# Mutating a minibinder against a CHAD domain-containing protein

The target, a CHAD domain-containing protein from Poribacteria bacterium (possibly one domain of it): METIELKIKGISPDETLESCARQIIVRYFQQMISYKEGAKDGTDIEFVHDMRVASRRLRAAMDNFADCFRERPFKKYYKKIKAITRTMGAVRDLDVLIARFQREEDTLSAVEQTDIHRLIERLQHEREVARKPMLTLFAELEESDFEKEFMEFFSEREFDV

The starting minibinder, 63 residues long: MSDDDDDEPEEAARRTINALRIAFAYYLLENDLDDAEIDEANRLLQSAMEQVIEAARRAEERQ

Folding the sequences together gives this model.
């Protein structure tokens, strides 16, 4: 039995592999970046959560298609995405913990509510400390024009001439 | 003796791996996965590719 050719719209053996890789990586990068301003603001915890998930999807795609790209610049971009995922993990863990205690406080006695409020305040402080590496990384990426360089490297523009 | 590069174990494995990678990329695009689902899908893809490579290696050894 001959190998069944995968027939997905816009895909062919060699050209569509790289074209597919570029399209996926660019789309996931744009999705990840769309959450950045909300993550910087920090009042809605969903932005950090969504950006971290998007960064994980982007890394999975990048891991899969690494051999389609020049190794040195690709590894540079990959390391930056990995750093983004890492800095968000500490913030996310604290956000989850804080939300859990906030959800549970209404079921507690008045004395227990006083104690859990103190714990939540301590966790909020630790959250602000954990956000500092994330914000520093975002500032570094903005100063270096990382978003523009990433898009220029992964877009098909140079190969579509 | 006719050499058909399309039927060589290594070339067939490469085509299969590329098809798996494309299907995986499409799966990521079409589904809203959480962290655990992304990790599991990636593990399954890596395992599938390793098995394809091993099958090609064994097919060459039978030559």
């Amino acid at each position: 039995m001959e190998t069944i050719e995968l027939k997905i719209k816009g895909i062919s053996p060699d050209e569509t592999l790289e074209s597919c890789a570029r399209q996926i990586i660019v789309r996931y990068f744009q999705q990840m970046i769309s959450y950045k301003e909300g993550a910087k603001d920090g009042t809605d915890i969903e932005f950090v959560h969504d950006m971290r998930v998007a960064s994980r999807r982007l890394r999975a795609a990048m891991d899969n298609f690494a051999d389609c790209f020049r190794e040195r610049p690709f590894k540079k971009y990959y390391k930056k995405i990995k750093a983004i995922t890492r800095t968000m993990g500490a913030v996310r863990d604290l956000d989850v913990l804080i939300a859990r205690f906030q959800r549970e406080e209404d079921t507690l006695s008045a004395v227990e509510q006083t104690d859990i409020h103190r714990l939540i305040e301590r966790l909020q402080h630790e959250r602000e400390v954990a956000r500092k590496p994330m914000l520093t990384l975002f500032a570094e990426l903005e100063e270096s024009d990382f978003e523009k360089e990433f898009m220029e490297f992964f877009s098909e523009r140079e190969f579509d001439v | 003796m006719s050499d058909d590069d399309d039927d060589e174990p290594e070339e067939a494995a490469r085509r299969t791996i590329n098809a798996l990678r494309i299907a995986f990329a499409y799966y990521l695009l079409e589904n809203d996965l959480d962290d655990a689902e992304i990790d599991e899908a990636n593990r399954l893809l890596q395992s599938a590719m390793e098995q394809v490579i091993e099958a090609a290696r064994r097919a060459e050894e039978r030559q």

The site is mostly helical. On the target it comprises Leu17, Cys20, Gln23, Ile24, Arg27, Tyr28 and Gln31 along one stretch, Val53, Arg56, Arg57, Ala60, Asn64 and Phe65 along another, and the loop residues Ile11, Glu15 and Thr16.

All structures and binding effects here come from prediction, with none measured at the bench. Each step mutates the best binder so far, called the reference. That is initially the starting design, which the model cannot place on the target with confidence.

## Step 1: Binder positions 22, 33 and 38

Mutating isoleucine 22 to tryptophan, leucine 33 to tryptophan and isoleucine 38 to aspartate gives a poorer predicted binder. The positions lie in the binder's first helix, connecting loop and second helix, respectively. Neither version docks convincingly, so contacts cannot explain the decline, and the mutations are dropped.

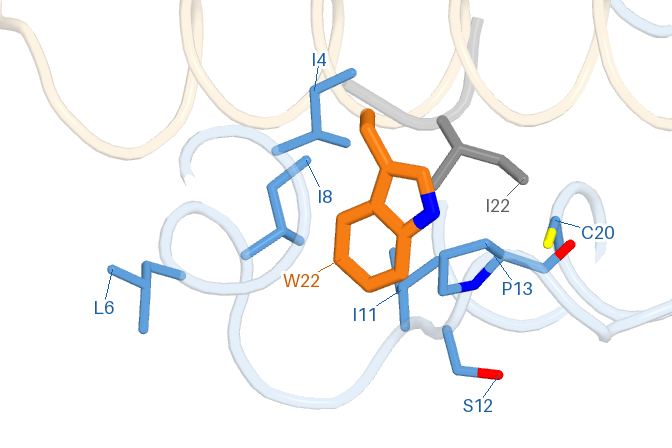
Isoleucine 22 to tryptophan, shown with target Ile8, Ile11, Pro13 and Cys20, with the old side chain gray, the new one orange and target residues blue. The close-ups each come from a single predicted structure, whose polar contacts are dashed; the discussion ignores those that don't recur across predictions.

## Step 2: Binder position 21

Arginine 21 to tyrosine, in the first helix, is predicted to be harmful. An aromatic ring replaces a flexible positive side chain, but with the placement still uncertain there are no contacts to interpret. The reference stays.

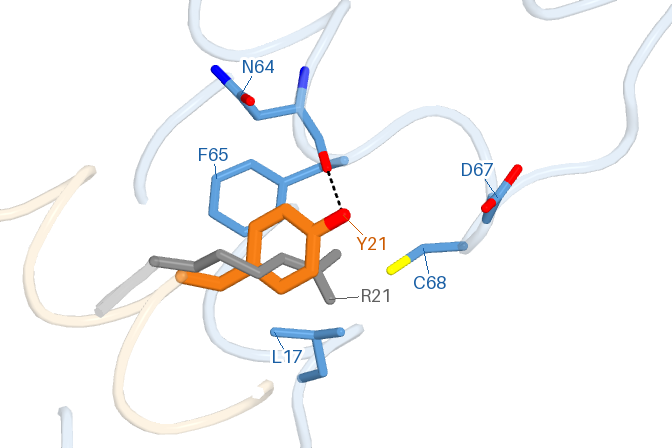
Arginine 21 to tyrosine, with target Leu17, Asn64, Phe65 and Asp67.

## Step 3: Binder position 33

With leucine 33 to proline, the modelled interaction gets much stronger. The binder now has a well-defined position, with its Pro33 resting against target Arg57 and hydrogen bonding to it through the backbone. Proline restricts backbone motion, so it may hold the loop in a shape that suits this arginine. This becomes the reference.

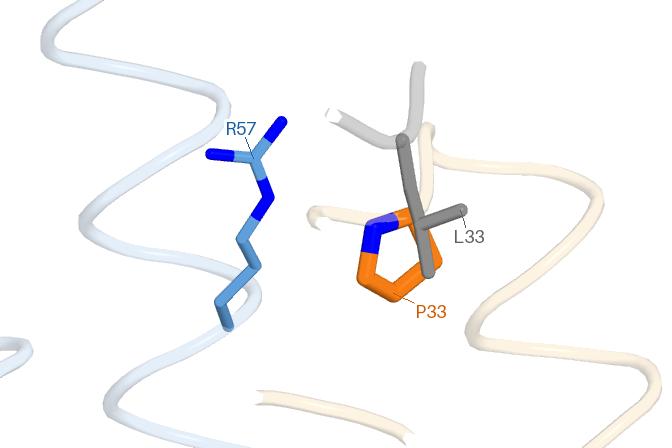
Leucine 33 to proline, with target Arg57.

## Step 4: Binder position 18

Asparagine 18 to isoleucine makes a poorer predicted binder. In the first helix, Asn18 touches target Leu17. Isoleucine keeps that contact and adds target Pro13, but binder Ile22 loses its hold on Leu17. The extra hydrophobic contact may come at its neighbour's expense, and Asn18 is retained.

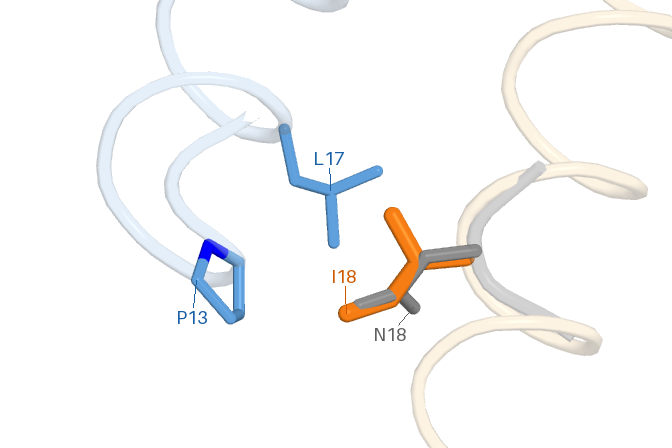
Asparagine 18 to isoleucine, with target Pro13 and Leu17 and the old binder overlaid on the new pose.

## Step 5: Binder position 25

Alanine 25 to valine is predicted to be very harmful. Ala25 sits in the first helix against target Ile24 and Phe65, and with valine there is no longer a reliable docked structure. The likely reason is that the helix lies too close to the target here for two more methyl groups. Alanine stays.

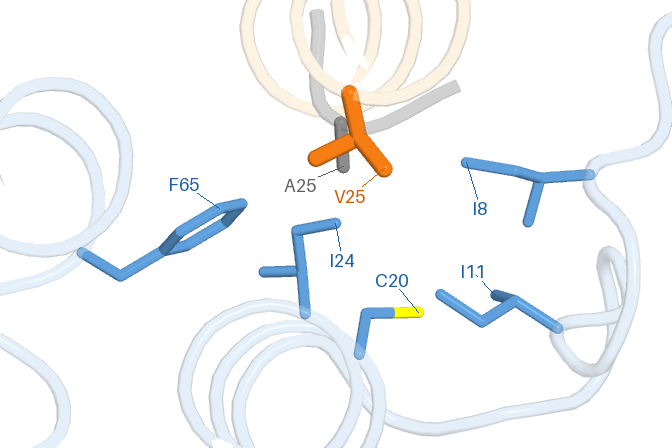
Alanine 25 to valine, with target Cys20, Ile24 and Phe65.

## Step 6: Binder position 38

Isoleucine 38 to phenylalanine yields a far better predicted binder. From the second helix, Ile38 contacts target Arg56 and Arg57, whereas Phe38 lies against target Tyr28, Arg57 and Ala60. A flat ring plausibly suits this patch, which offers another aromatic, an arginine's long side chain and the room left by a small alanine.

The binder also shifts. Its Ala25, Leu28 and Leu29 gain contacts with target Cys20, Ile24 and Gln23, respectively. Binder Arg21 gives up its packing and backbone hydrogen bond with target Asn64, and binder Ile22 leaves target Cys20. Phe38 joins Pro33 in the reference.

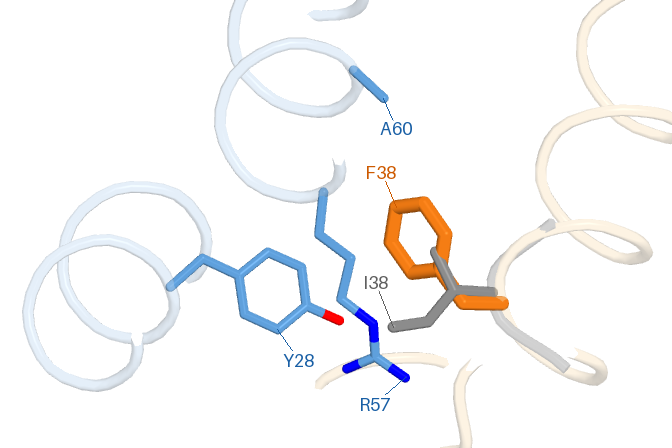
Isoleucine 38 to phenylalanine, with target Tyr28, Arg57 and Ala60 and the old binder overlaid on the new pose.

## Step 7: Binder position 29

The mutation leucine 29 to phenylalanine weakens the modelled interaction. Leu29, late in the first helix, nestles against target Gln23 and Ile24, and its backbone hydrogen bonds to target Arg27. Phenylalanine touches all three but lacks that bond, while binder Leu45 picks up target Asn64. The ring may simply fit less well here, so leucine is kept.

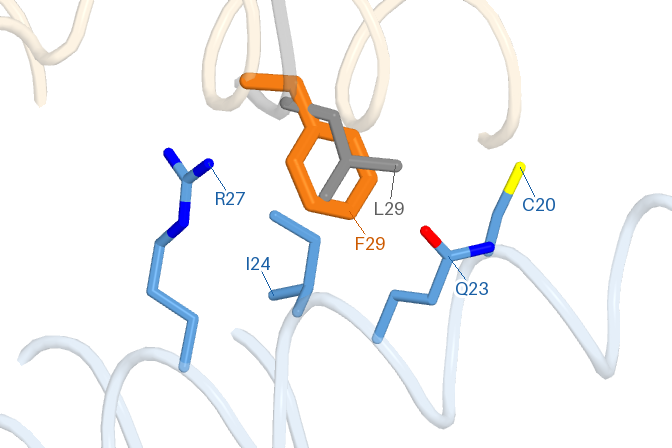
Leucine 29 to phenylalanine, with target Gln23, Ile24 and Arg27.

## Step 8: Binder positions 3, 5 and 7

Aspartate 3 to arginine, aspartate 5 to leucine and aspartate 7 to isoleucine are together predicted to be harmless. All lie in the binder's acidic N-terminal tail, and none of the old or new residues holds on to the target. Replacing Asp7 removes a negative charge near target Glu5, with no evident benefit. The reference is unchanged.

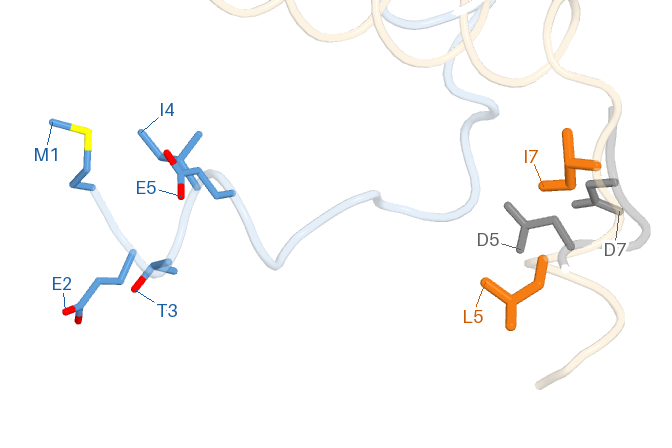
Aspartate 5 to leucine and aspartate 7 to isoleucine, with target Met1 through Glu5.

## Step 9: Binder positions 3, 15 and 21

Combining aspartate 3 to glutamate, arginine 15 to leucine and arginine 21 to isoleucine leaves predicted binding about level. Positions 3 and 15 make no lasting target contact either way. Binder Arg21 lies against target Leu17 and Phe65, hydrogen bonds to the backbone of Asn64 and forms a salt bridge with Asp67. Isoleucine keeps only the two hydrophobic contacts.

As the binder moves, its Phe24 reaches target Asn64, and its Ala25 and Leu28 reach target Phe65. These gains may offset the losses, which also include binder Ala25's contact with target Cys20 and binder Leu29's bond to target Arg27. Nothing is carried forward.

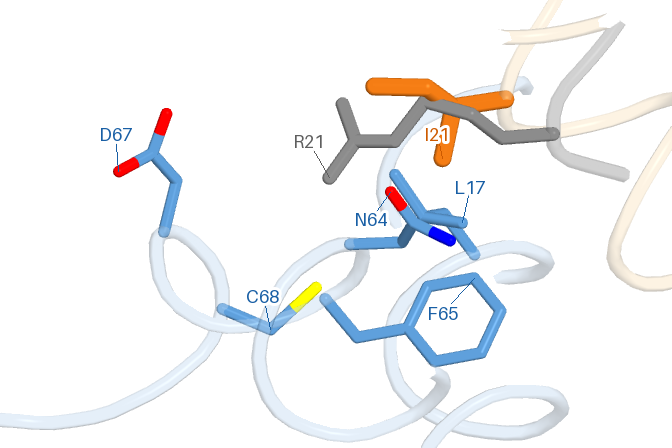
Arginine 21 to isoleucine, with target Leu17, Asn64, Phe65 and Asp67.

## Step 10: Binder positions 18, 21 and 35

Asparagine 18 to tryptophan, arginine 21 to leucine and aspartate 35 to asparagine produce a much poorer predicted binder. Its placement becomes uncertain. The set adds bulk where Asn18 meets target Leu17, removes Arg21's polar groups and neutralizes Asp35, which pairs with target Arg57 from the second helix. Any of these could contribute, and all are discarded.

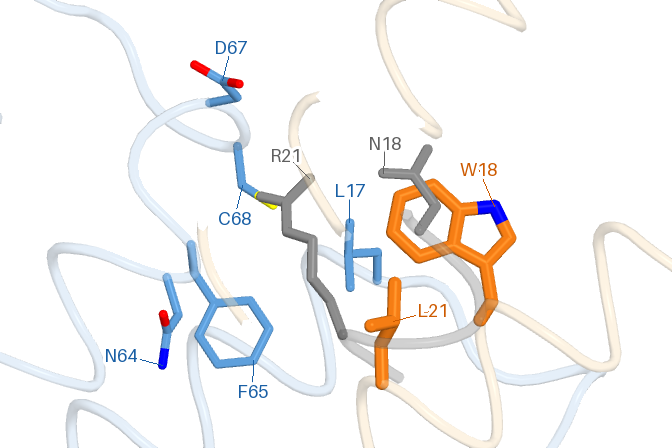
Arginine 21 to leucine and asparagine 18 to tryptophan, with target Leu17, Asn64, Phe65 and Asp67.

## Step 11: Binder position 21

Arginine 21 to lysine is predicted to be harmless. Lysine keeps the contact with target Leu17 and the hydrogen bond to the Asn64 backbone, and it now leans on Asn64 instead of Phe65. The salt bridge to target Asp67 disappears, suggesting that it is dispensable. With no gain, the reference keeps arginine.

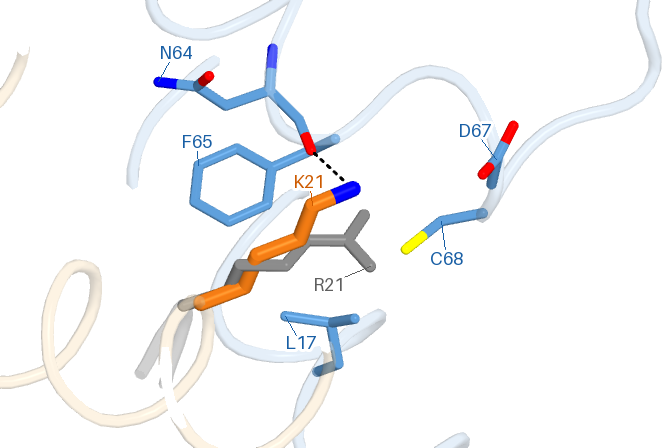
Arginine 21 to lysine, with target Leu17, Asn64, Phe65 and Asp67.

## Step 12: Binder position 35

The modelled interaction gets weaker with aspartate 35 to isoleucine. Asp35 touches target Val53 and forms a salt bridge with target Arg57. Isoleucine contacts both but has no charge to offer, and binder Arg21 also slips off target Phe65. This charge pair appears worth more than the hydrophobic packing that replaces it, and Asp35 remains.

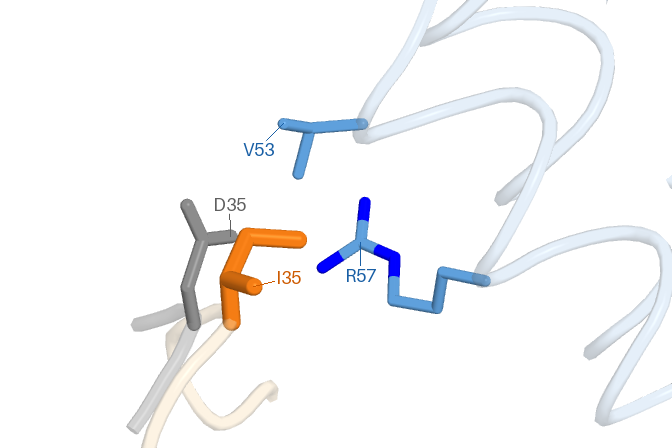
Aspartate 35 to isoleucine, with target Val53 and Arg57.

## Step 13: Binder positions 6, 21 and 28

Aspartate 6 to threonine, arginine 21 to lysine and leucine 28 to alanine are jointly predicted to be helpful. Position 6, in the tail, stays free of the target. Binder Lys21 lacks the salt bridge to target Asp67, but contacts Leu17, Asn64 and Phe65 and keeps the bond to the Asn64 backbone. In the first helix, binder Leu28 presses on target Ile24 and Tyr28, which alanine only grazes.

The binder resettles, bringing its Ile22, Phe24 and Leu29 against target Cys20, Ile24 and Arg27, respectively. A smaller residue at 28 may let the helix seat better, but that mutation is not tested alone, so credit belongs to the combination. All three enter the reference.

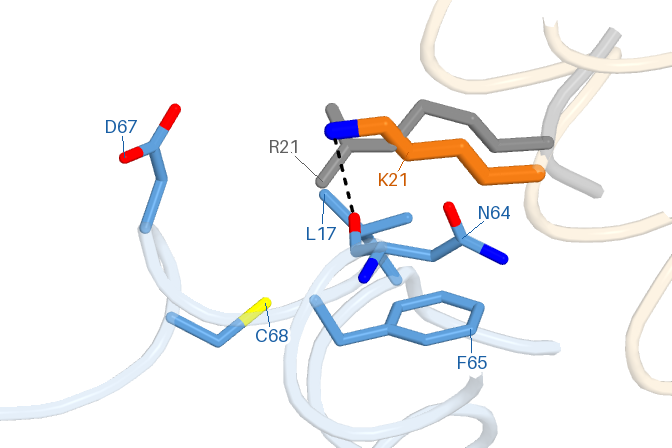
Arginine 21 to lysine, with target Leu17, Asn64, Phe65 and Asp67.

## Step 14: Binder position 30

Glutamate 30 to serine makes little difference to predicted binding. Neither side chain engages the target from this end of the first helix. Binder Leu29 loses its backbone bond to target Arg27, again without a net cost, so that bond alone probably does not explain step 7. The mutation is not adopted.

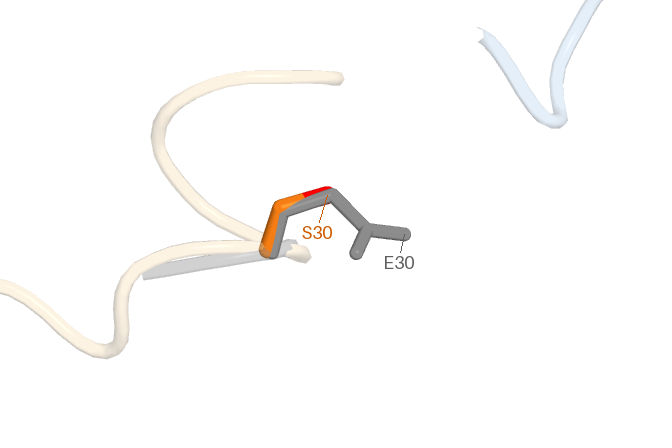
Glutamate 30 to serine, with the old binder overlaid on the new pose and no target residue near enough to draw.

## Step 15: Binder positions 22, 23 and 28

With isoleucine 22 to aspartate, alanine 23 to leucine and alanine 28 to proline, the modelled interaction gets far weaker. The model can no longer settle on a placement. Aspartate puts a charge where Ile22 covers target Leu17 and Cys20, and proline tends to break helices, while Ala23 has no regular target contact to lose. The first two effects are plausible causes but cannot be separated. The reference stands.

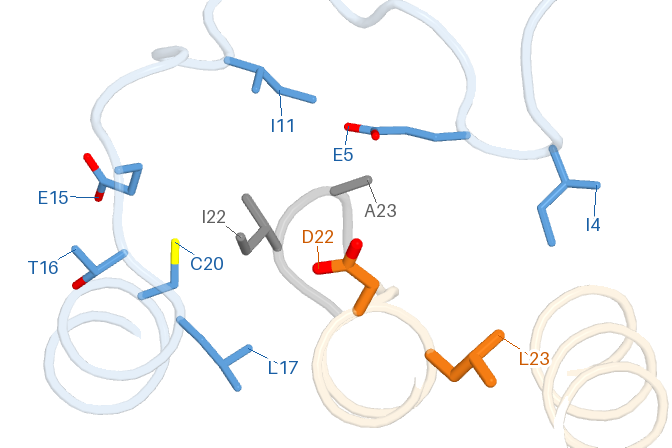
Isoleucine 22 to aspartate and alanine 23 to leucine, overlaid on the earlier pose, with target Ile11, Glu15, Thr16, Leu17 and Cys20.

## Step 16: Binder positions 16, 20 and 38

Threonine 16 to serine, leucine 20 to asparagine and phenylalanine 38 to isoleucine are predicted to be strongly harmful as a set. No dependable binding mode remains. Step 6 makes the loss of the ring against target Tyr28, Arg57 and Ala60 a likely contributor. Thr16 and Leu20 do not steadily touch the target, though replacing them could destabilize the binder's first helix. None of the mutations is kept.

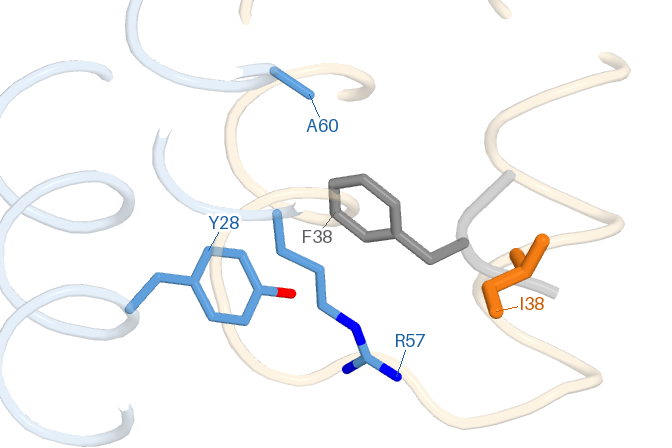
Phenylalanine 38 to isoleucine, overlaid on the earlier pose, with target Tyr28, Arg57 and Ala60.

## Step 17: Binder position 32

Aspartate 32 to serine gives a poorer predicted binder. In the connecting loop, Asp32 only brushes target Gln31, and serine only brushes target Arg27. Such faint contacts do not explain the result, and aspartate stays.

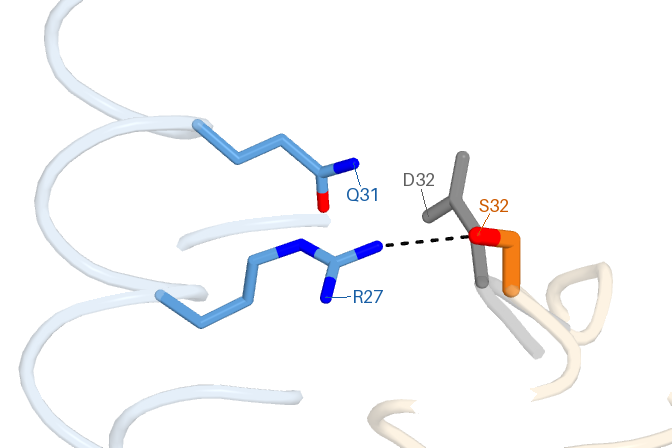
Aspartate 32 to serine, with target Arg27 and Gln31.

## The resulting design

The best design is the reference from step 13, carrying Thr6, Lys21, Ala28, Pro33 and Phe38. It is a far better predicted binder than the start, and its interface is modelled with confidence.

Its sequence: MSDDDTDEPEEAARRTINALKIAFAYYALENDPDDAEFDEANRLLQSAMEQVIEAARRAEERQ

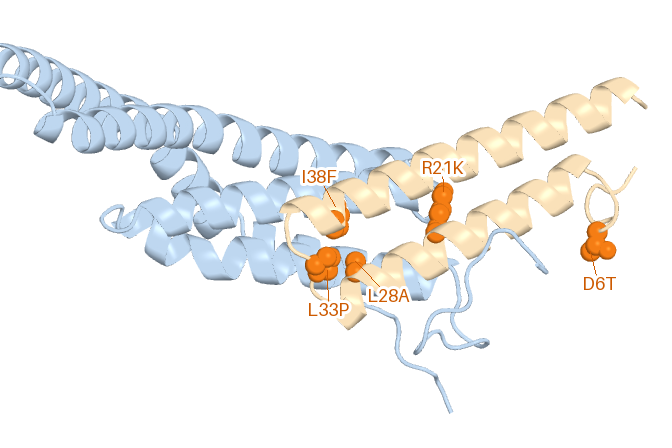
The final complex, with the target pale blue, the binder pale orange and the side chains that differ from the start as orange spheres.

## What this target wants from a binder

The predictions favor three binder residues around target Arg57: a proline in the loop at 33, a negative charge at 35, and an aromatic ring at 38 that also reaches target Tyr28 and Ala60. Pro33 and Phe38 each bring a large predicted gain on their own.

Along the binder's first helix, they favor a close, mostly hydrophobic fit over target Leu17, Cys20, Ile24 and Phe65. That means tiny Ala25, flanked by Ile22 and Leu29, with Ala28 supported only as part of a combination. Position 21 accommodates arginine or lysine, and isoleucine in one combination, all touching target Leu17. The binder's Phe24 on target Ile24, its Tyr26 on target Ile11, and the hydrogen bonds from its Asn42 and Gln46 to target Asn64 also contribute contacts, though none is tested by mutation.

The predictions argue against enlarging binder position 25 or 29, putting isoleucine at 18, 35 or 38, or replacing Asp32 with serine. Charge at 22 and proline within the first helix are suspect, although they are only tried together. Mutations confined to the tail or position 30 offer no predicted gain.